# Designing a minibinder for protein yippee-like from Salix

Target, protein yippee-like: MGRLFIETVNDSRGESGEGGGGRRIFKCKWCKVEFASYYDIFSKDFQGRFGRAYLFRKVVNISLGPNEERKLASGFHTVRDIYCTSCQQILGWKYEKAVEESQKYKEGMFILEKERMLKEGW

Starting binder: QGPNAPVTAEEVRRLLDELRRDPEGSLDRVERLFDRYLREADRTGKVPPEVGRLVYRLVRLYIRVMDARQ

The two are predicted to dock like this:
Amino acid sequence: MGRLFIETVNDSRGESGEGGGGRRIFKCKWCKVEFASYYDIFSKDFQGRFGRAYLFRKVVNISLGPNEERKLASGFHTVRDIYCTSCQQILGWKYEKAVEESQKYKEGMFILEKERMLKEGW
Amino acid sequence: QGPNAPVTAEEVRRLLDELRRDPEGSLDRVERLFDRYLREADRTGKVPPEVGRLVYRLVRLYIRVMDARQ
Repeated sequence: MGRLFIETVNDSRGESGEGGGGRRIFKCKWCKVEFASYYDIFSKDFQGRFGRAYLFRKVVNISLGPNEERKLASGFHTVRDIYCTSCQQILGWKYEKAVEESQKYKEGMFILEKERMLKEGW
Repeated sequence: QGPNAPVTAEEVRRLLDELRRDPEGSLDRVERLFDRYLREADRTGKVPPEVGRLVYRLVRLYIRVMDARQ
């Protein structure tokens, strides 16, 4: 009998009480599994498919779709859609490759749409 | 520098050095440079290749610093 692996977000900076006490976590809007700490945000000014998104340097409890080439406003990228591993809702995408040198900084990072997450702890 | 001033290679090199020497004391300045860089890259799509390479390095170092703080 197997079990679903659900990880817990590491938020030691929030746990230390700096900036307001307690953990500051983004969760799945539907099933409430944890995705990321507030302190994993790299940028708050990104755009997803259907709305505004945050760029995270790391996330957990997600699964990856196939590599897809997309022409974004910032140029050609290879991305993989990301889904909640628990409830399979689409969340955003992972940047695998960026063609333009100015965009390579986001390789390995994830966008998650704000409207697909809940905040806990602030 | 203003929030729309172009990011220069010299600024990025300076912040790379500062982040190595004083990670805690330089985080705000590094993050402000990232904000400026992102605005410039989104608005123009044209950033000097050297600046892009240096920012990539700064981002990688920043991530390592943030990971070590966990």

All structures and outcomes here are computed predictions of interface quality, and none has been tested by experiment.

## R69W

R69W, at the end of the binder's third helix, leaves predicted affinity about the same. Arg69 sits near the like charge of target Arg13, while tryptophan lies against that residue and keeps the backbone hydrogen bond to target Ser12. Removing an apparent repulsion brings no clear gain, so Arg69 stays.

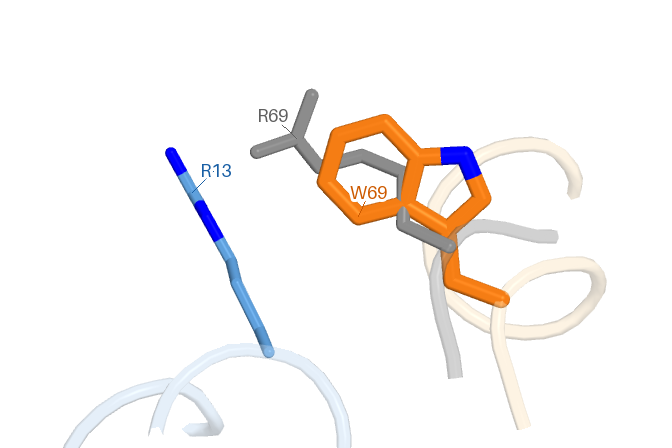
R69W beside target Arg13, with the old side chain gray, the new one orange and target residues blue. Only one of the repeated predictions is pictured each time, with dashes for its possible hydrogen bonds; a bond that most other predictions lack is treated as absent in the text.

## V59L

The predicted effect of V59L, in helix 3, is strongly negative. Val59 rests against target Phe42 and Tyr105, but with leucine the binder cannot be placed reliably. The longer side chain may not fit beside these rings. Valine is kept.

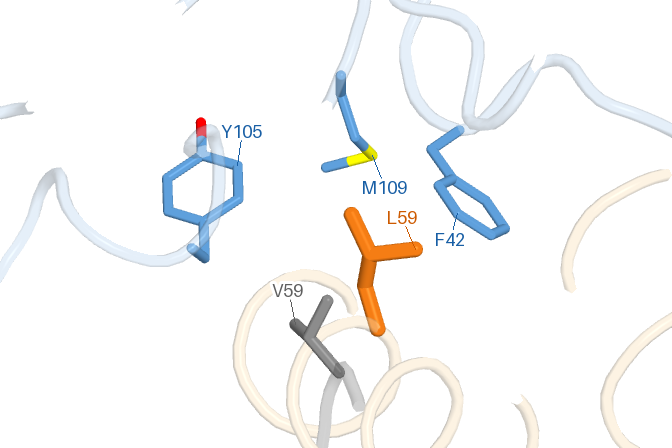
V59L with target Phe42, Tyr105 and Met109.

## A41L

With A41L, in helix 2, predicted affinity is higher. Alanine only grazes target Ser102 and Gln103, whereas leucine settles against Ser102, probably filling spare room. Binder Pro49 also gains contact with target Glu101, although binder Val59 and Tyr62 lose touch with target Tyr105 and Phe42, respectively. This becomes the best design so far.

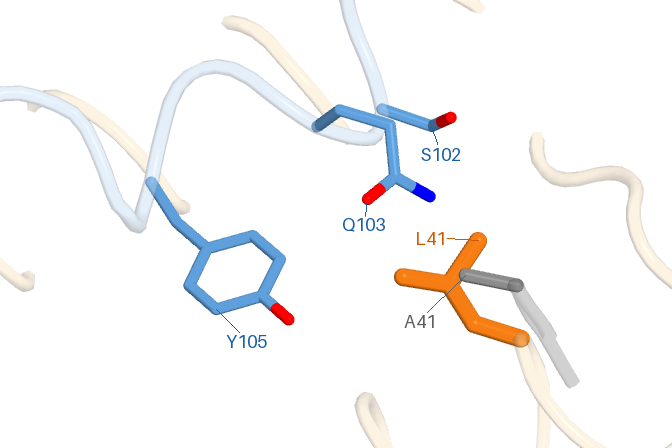
A41L with target Ser102, Gln103 and Tyr105.

## V55G and Q70T

Together, V55G in helix 3 and Q70T at the binder's C-terminus give much lower predicted affinity. Glycine gives up valine's faint contact with target Tyr105 and may weaken the helix. Threonine touches target Asn10 and Ser12 but lacks glutamine's hydrogen bond to target Lys58. Either replacement could be responsible, and both are dropped.

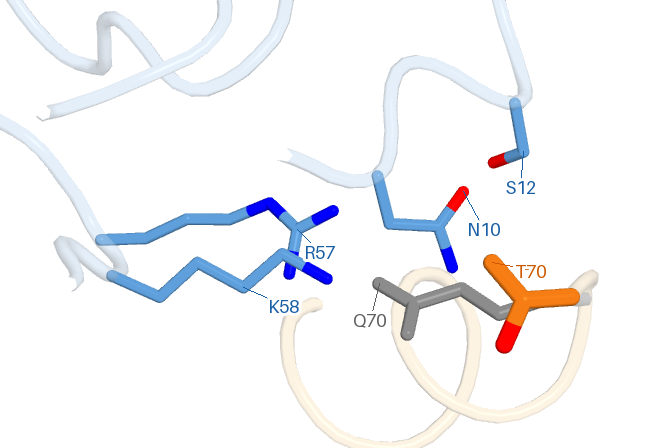
Q70T with target Asn10, Ser12, Arg57 and Lys58.

## I63Q

I63Q, in helix 3, has a positive predicted effect. Like isoleucine, glutamine lies along target Arg57, but its amide also accepts a hydrogen bond from it, a likely source of the gain. Meanwhile, binder Tyr56 takes over from binder Arg60 in hydrogen bonding to target Glu107. Gln63 joins Leu41 in the best design so far.

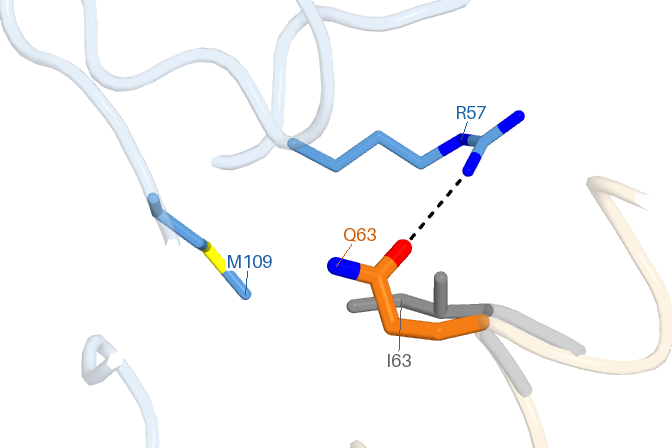
I63Q with target Arg57 and Met109.

## E31W

Predicted affinity hardly moves with E31W, in helix 2. Glutamate forms a salt bridge with target Arg13, and tryptophan trades it for contact with target Phe42. The two interactions may be of similar value. Glu31 remains.

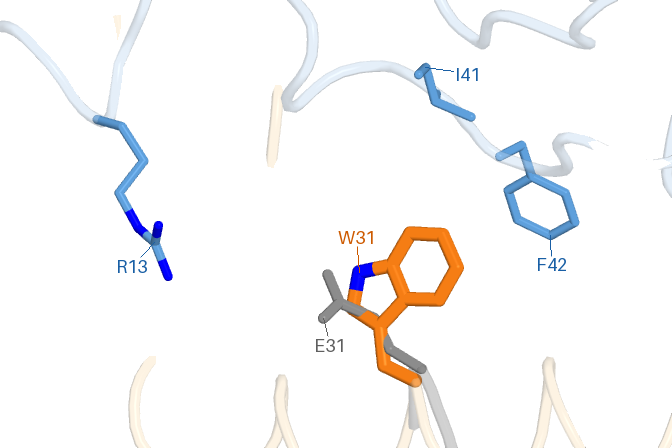
E31W with target Arg13, Ile41 and Phe42.

## P49E and G52A

Combining P49E and G52A, early in helix 3, raises predicted affinity. Pro49 only brushes target Glu101, while glutamate makes fuller contact despite their like charges. Alanine's methyl group meets target Glu101 and Ser102, which glycine scarcely reaches, and may also steady the helix. The hydrogen bond to target Glu107 passes back from binder Tyr56 to Arg60. The credit cannot be divided, and both replacements enter the best design so far.

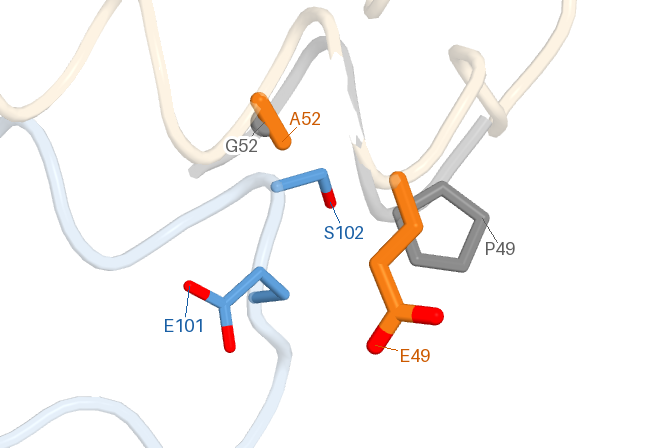
G52A and P49E with target Glu101 and Ser102.

## A52K and Y62W

For A52K with Y62W, both in helix 3, the predicted effect is negative. Lysine keeps alanine's contacts with target Glu101 and Ser102 but forms no salt bridge. Tryptophan keeps tyrosine's contact with target Phe42 and also reaches target Arg57. Binder Arg53 loses touch with target Glu101, which may reflect crowding, though this design cannot show which replacement is at fault. Neither is kept.

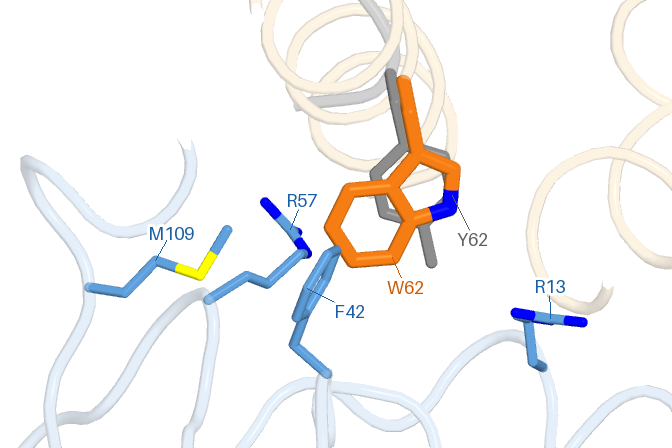
Y62W with target Arg13, Phe42, Arg57 and Met109.

## E49R

Reversing a charge in helix 3 with E49R has a roughly neutral predicted effect. Arginine touches target Glu101 as glutamate does, removing the like-charge pairing without forming a salt bridge. Charge seems to matter little here, and Glu49 stays.

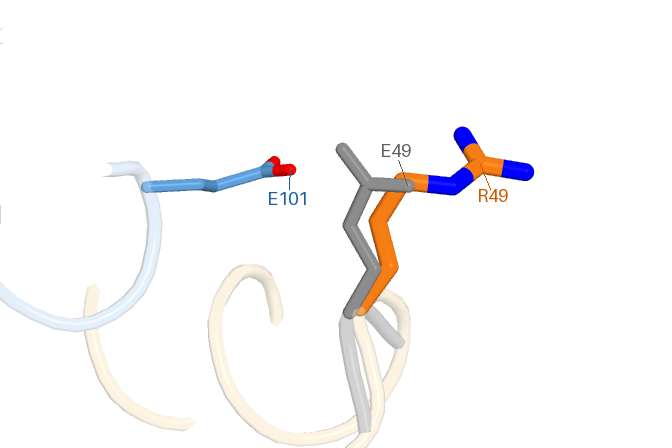
E49R with target Glu101.

## L38N

Predicted affinity is lower with L38N, in helix 2. Leucine contacts both Phe42 and Tyr105 of the target. Asparagine touches and hydrogen bonds to Tyr105 but loses Phe42. The new bond apparently cannot repay the lost hydrophobic contact, so leucine is retained.

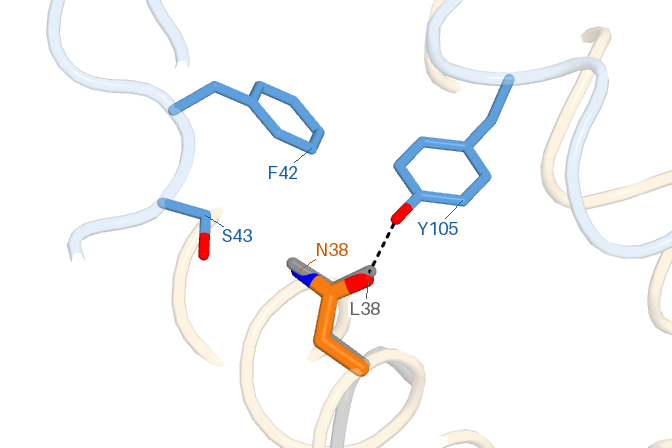
L38N with target Phe42, Ser43 and Tyr105.

## F34L and Q70L

F34L in helix 2, paired with Q70L at the C-terminus, has a strongly negative predicted effect. Leu34 still meets target Phe42, though without an aromatic ring. Leu70 makes no lasting contact, forfeiting glutamine's hydrogen bonds to target Asn10 and Lys58. Binder Asp28 also loses its salt bridge with target Arg13. Both designs that replace Gln70 fare badly, which suggests that it matters, but neither isolates it. The pair is discarded.

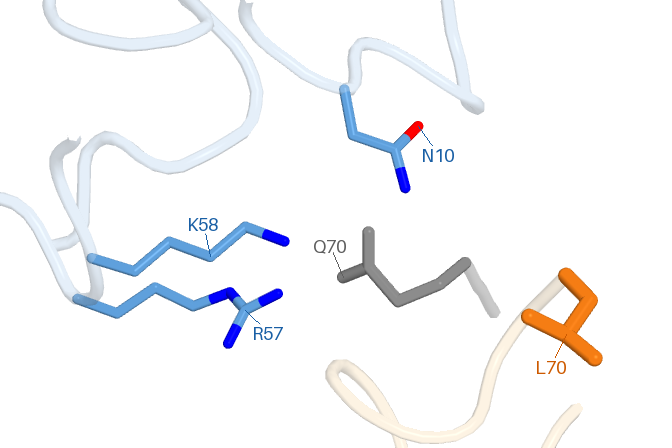
Q70L with target Asn10, Arg57 and Lys58.

## A52K

On its own, A52K gives much lower predicted affinity. Alanine fits against target Glu101 and Ser102, whereas the lysine design has no dependable binding position. A long side chain is probably hard to accommodate here, even beside an opposite charge. Why the loss is milder alongside Y62W is unclear. Ala52 stays.

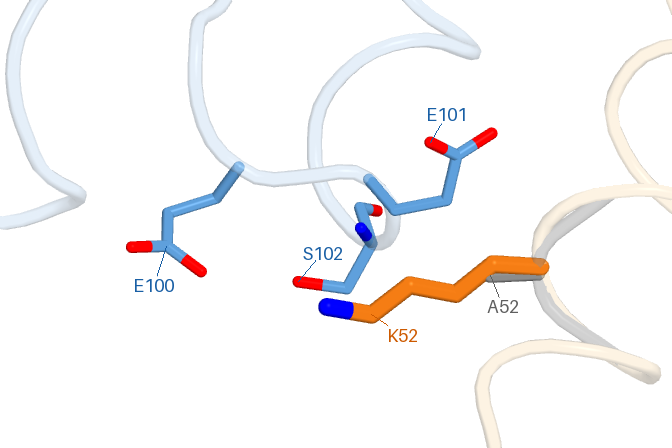
A52K laid onto the earlier design's pose, with target Glu100, Glu101 and Ser102.

## V55M

V55M, in helix 3, makes little difference to predicted affinity. Valine only skims target Tyr105, and methionine finds no consistent partner, so this position seems peripheral. Binder Gln70 also loses its hydrogen bond to target Asn10 at no clear cost. Val55 is kept.

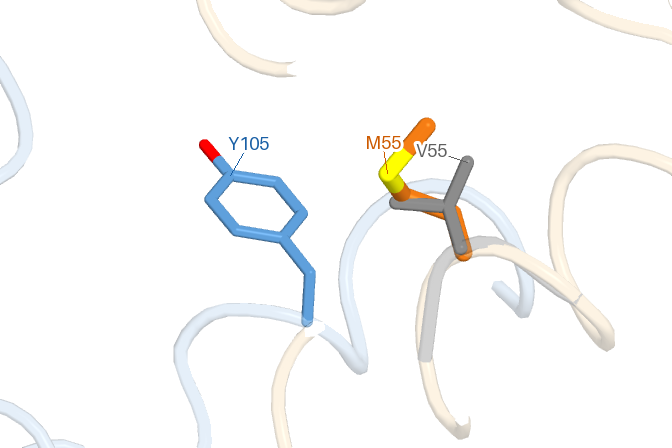
V55M with target Tyr105.

## L38Y and R60K

Predicted affinity falls sharply when L38Y in helix 2 is combined with R60K in helix 3. Leu38 contacts target Phe42 and Tyr105, and Arg60 hydrogen bonds to the backbone of target Glu107. The new design's placement is too uncertain to assign contacts. Tyrosine may be too bulky, or lysine a poor substitute for arginine's guanidinium group. Neither is carried forward.

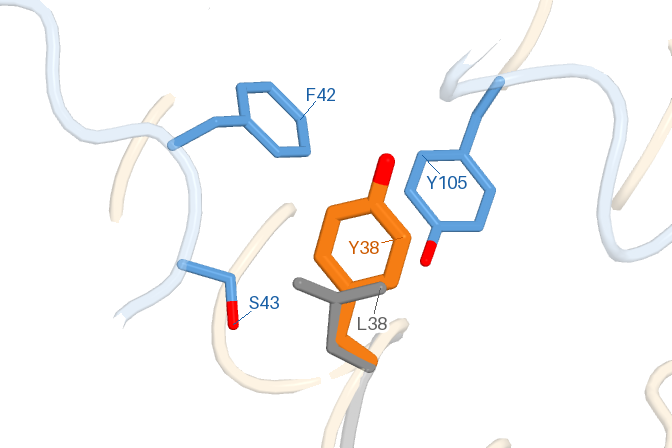
L38Y laid onto the earlier design's pose, with target Phe42, Ser43 and Tyr105.

## E49P and Q63L

The predicted effect of E49P with Q63L, both in helix 3, is negative. Proline retreats to a faint contact with target Glu101, although binder Arg53 gains a salt bridge there. Leucine touches target Arg57 and Met109 but cannot make glutamine's hydrogen bond, and binder Asp67 loses its salt bridge with Arg57. This fits the earlier advantage of glutamine over isoleucine, though proline may contribute. Both replacements are dropped.

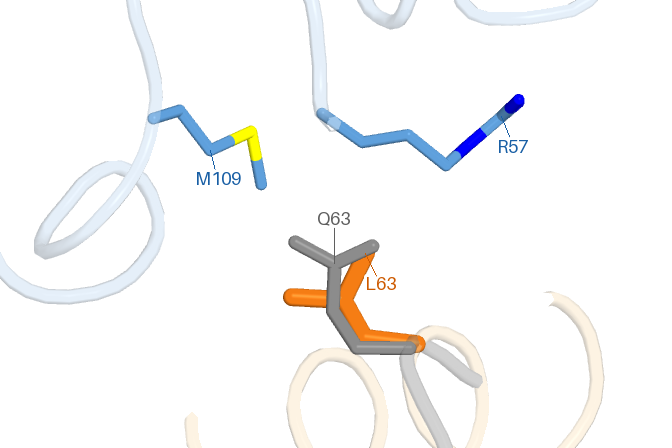
Q63L with target Arg57 and Met109.

## M66F

With M66F, in helix 3, predicted affinity is far lower. Both side chains lie against target Arg13 and Arg57, so the contacts do not explain the loss. A rigid ring may fit there less well than flexible methionine, which is retained.

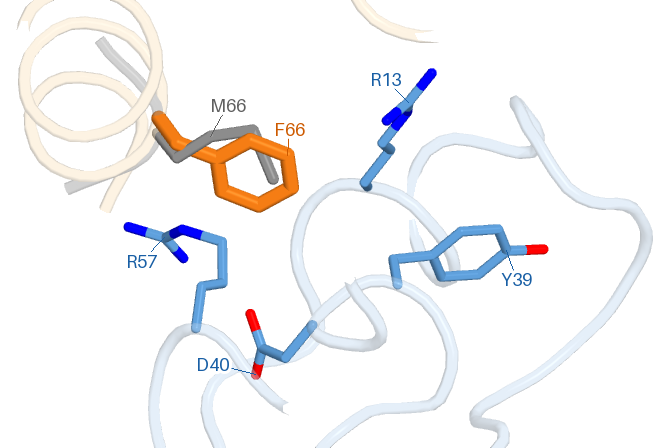
M66F with target Arg13, Tyr39, Asp40 and Arg57.

## What the predictions favor

The best design overall carries A41L, P49E, G52A and I63Q. Its interface is modelled with confidence, and its predicted affinity is much higher than that of the starting binder.

Final binder: QGPNAPVTAEEVRRLLDELRRDPEGSLDRVERLFDRYLRELDRTGKVPEEVARLVYRLVRLYQRVMDARQ

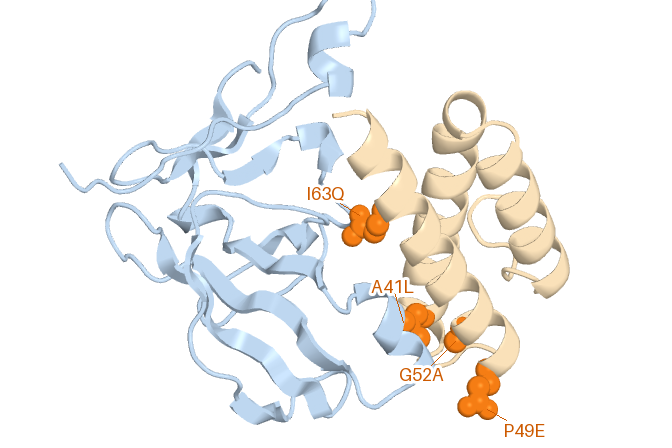
The final complex, with the target pale blue, the binder pale orange and side chains that differ from the start as orange spheres.

Around target Phe42 and Tyr105, the predictions favor well-fitted hydrophobic side chains, supplied by binder Phe34, Leu38, Val59 and Tyr62. Asparagine at 38 and leucine at 59 are best avoided.

Beside target Glu101 and Ser102, they favor leucine at binder position 41 and a small residue at 52, where lysine does poorly. Position 49 accepts either charge. Binder Tyr37 and Arg60 add hydrogen bonds to the backbone of target Ser102 and Glu107, respectively.

Near target Arg13, Arg57 and Lys58, the favored design offers acidic and amide partners: binder Asp28, Glu31, Gln63, Asp67 and Gln70. Gln63 has the most direct support, while Glu31 is replaceable. At binder position 66, methionine is preferred to phenylalanine. Added bulk or an opposite charge does not by itself improve predicted affinity, so each side chain should be matched to the space and partners at its position.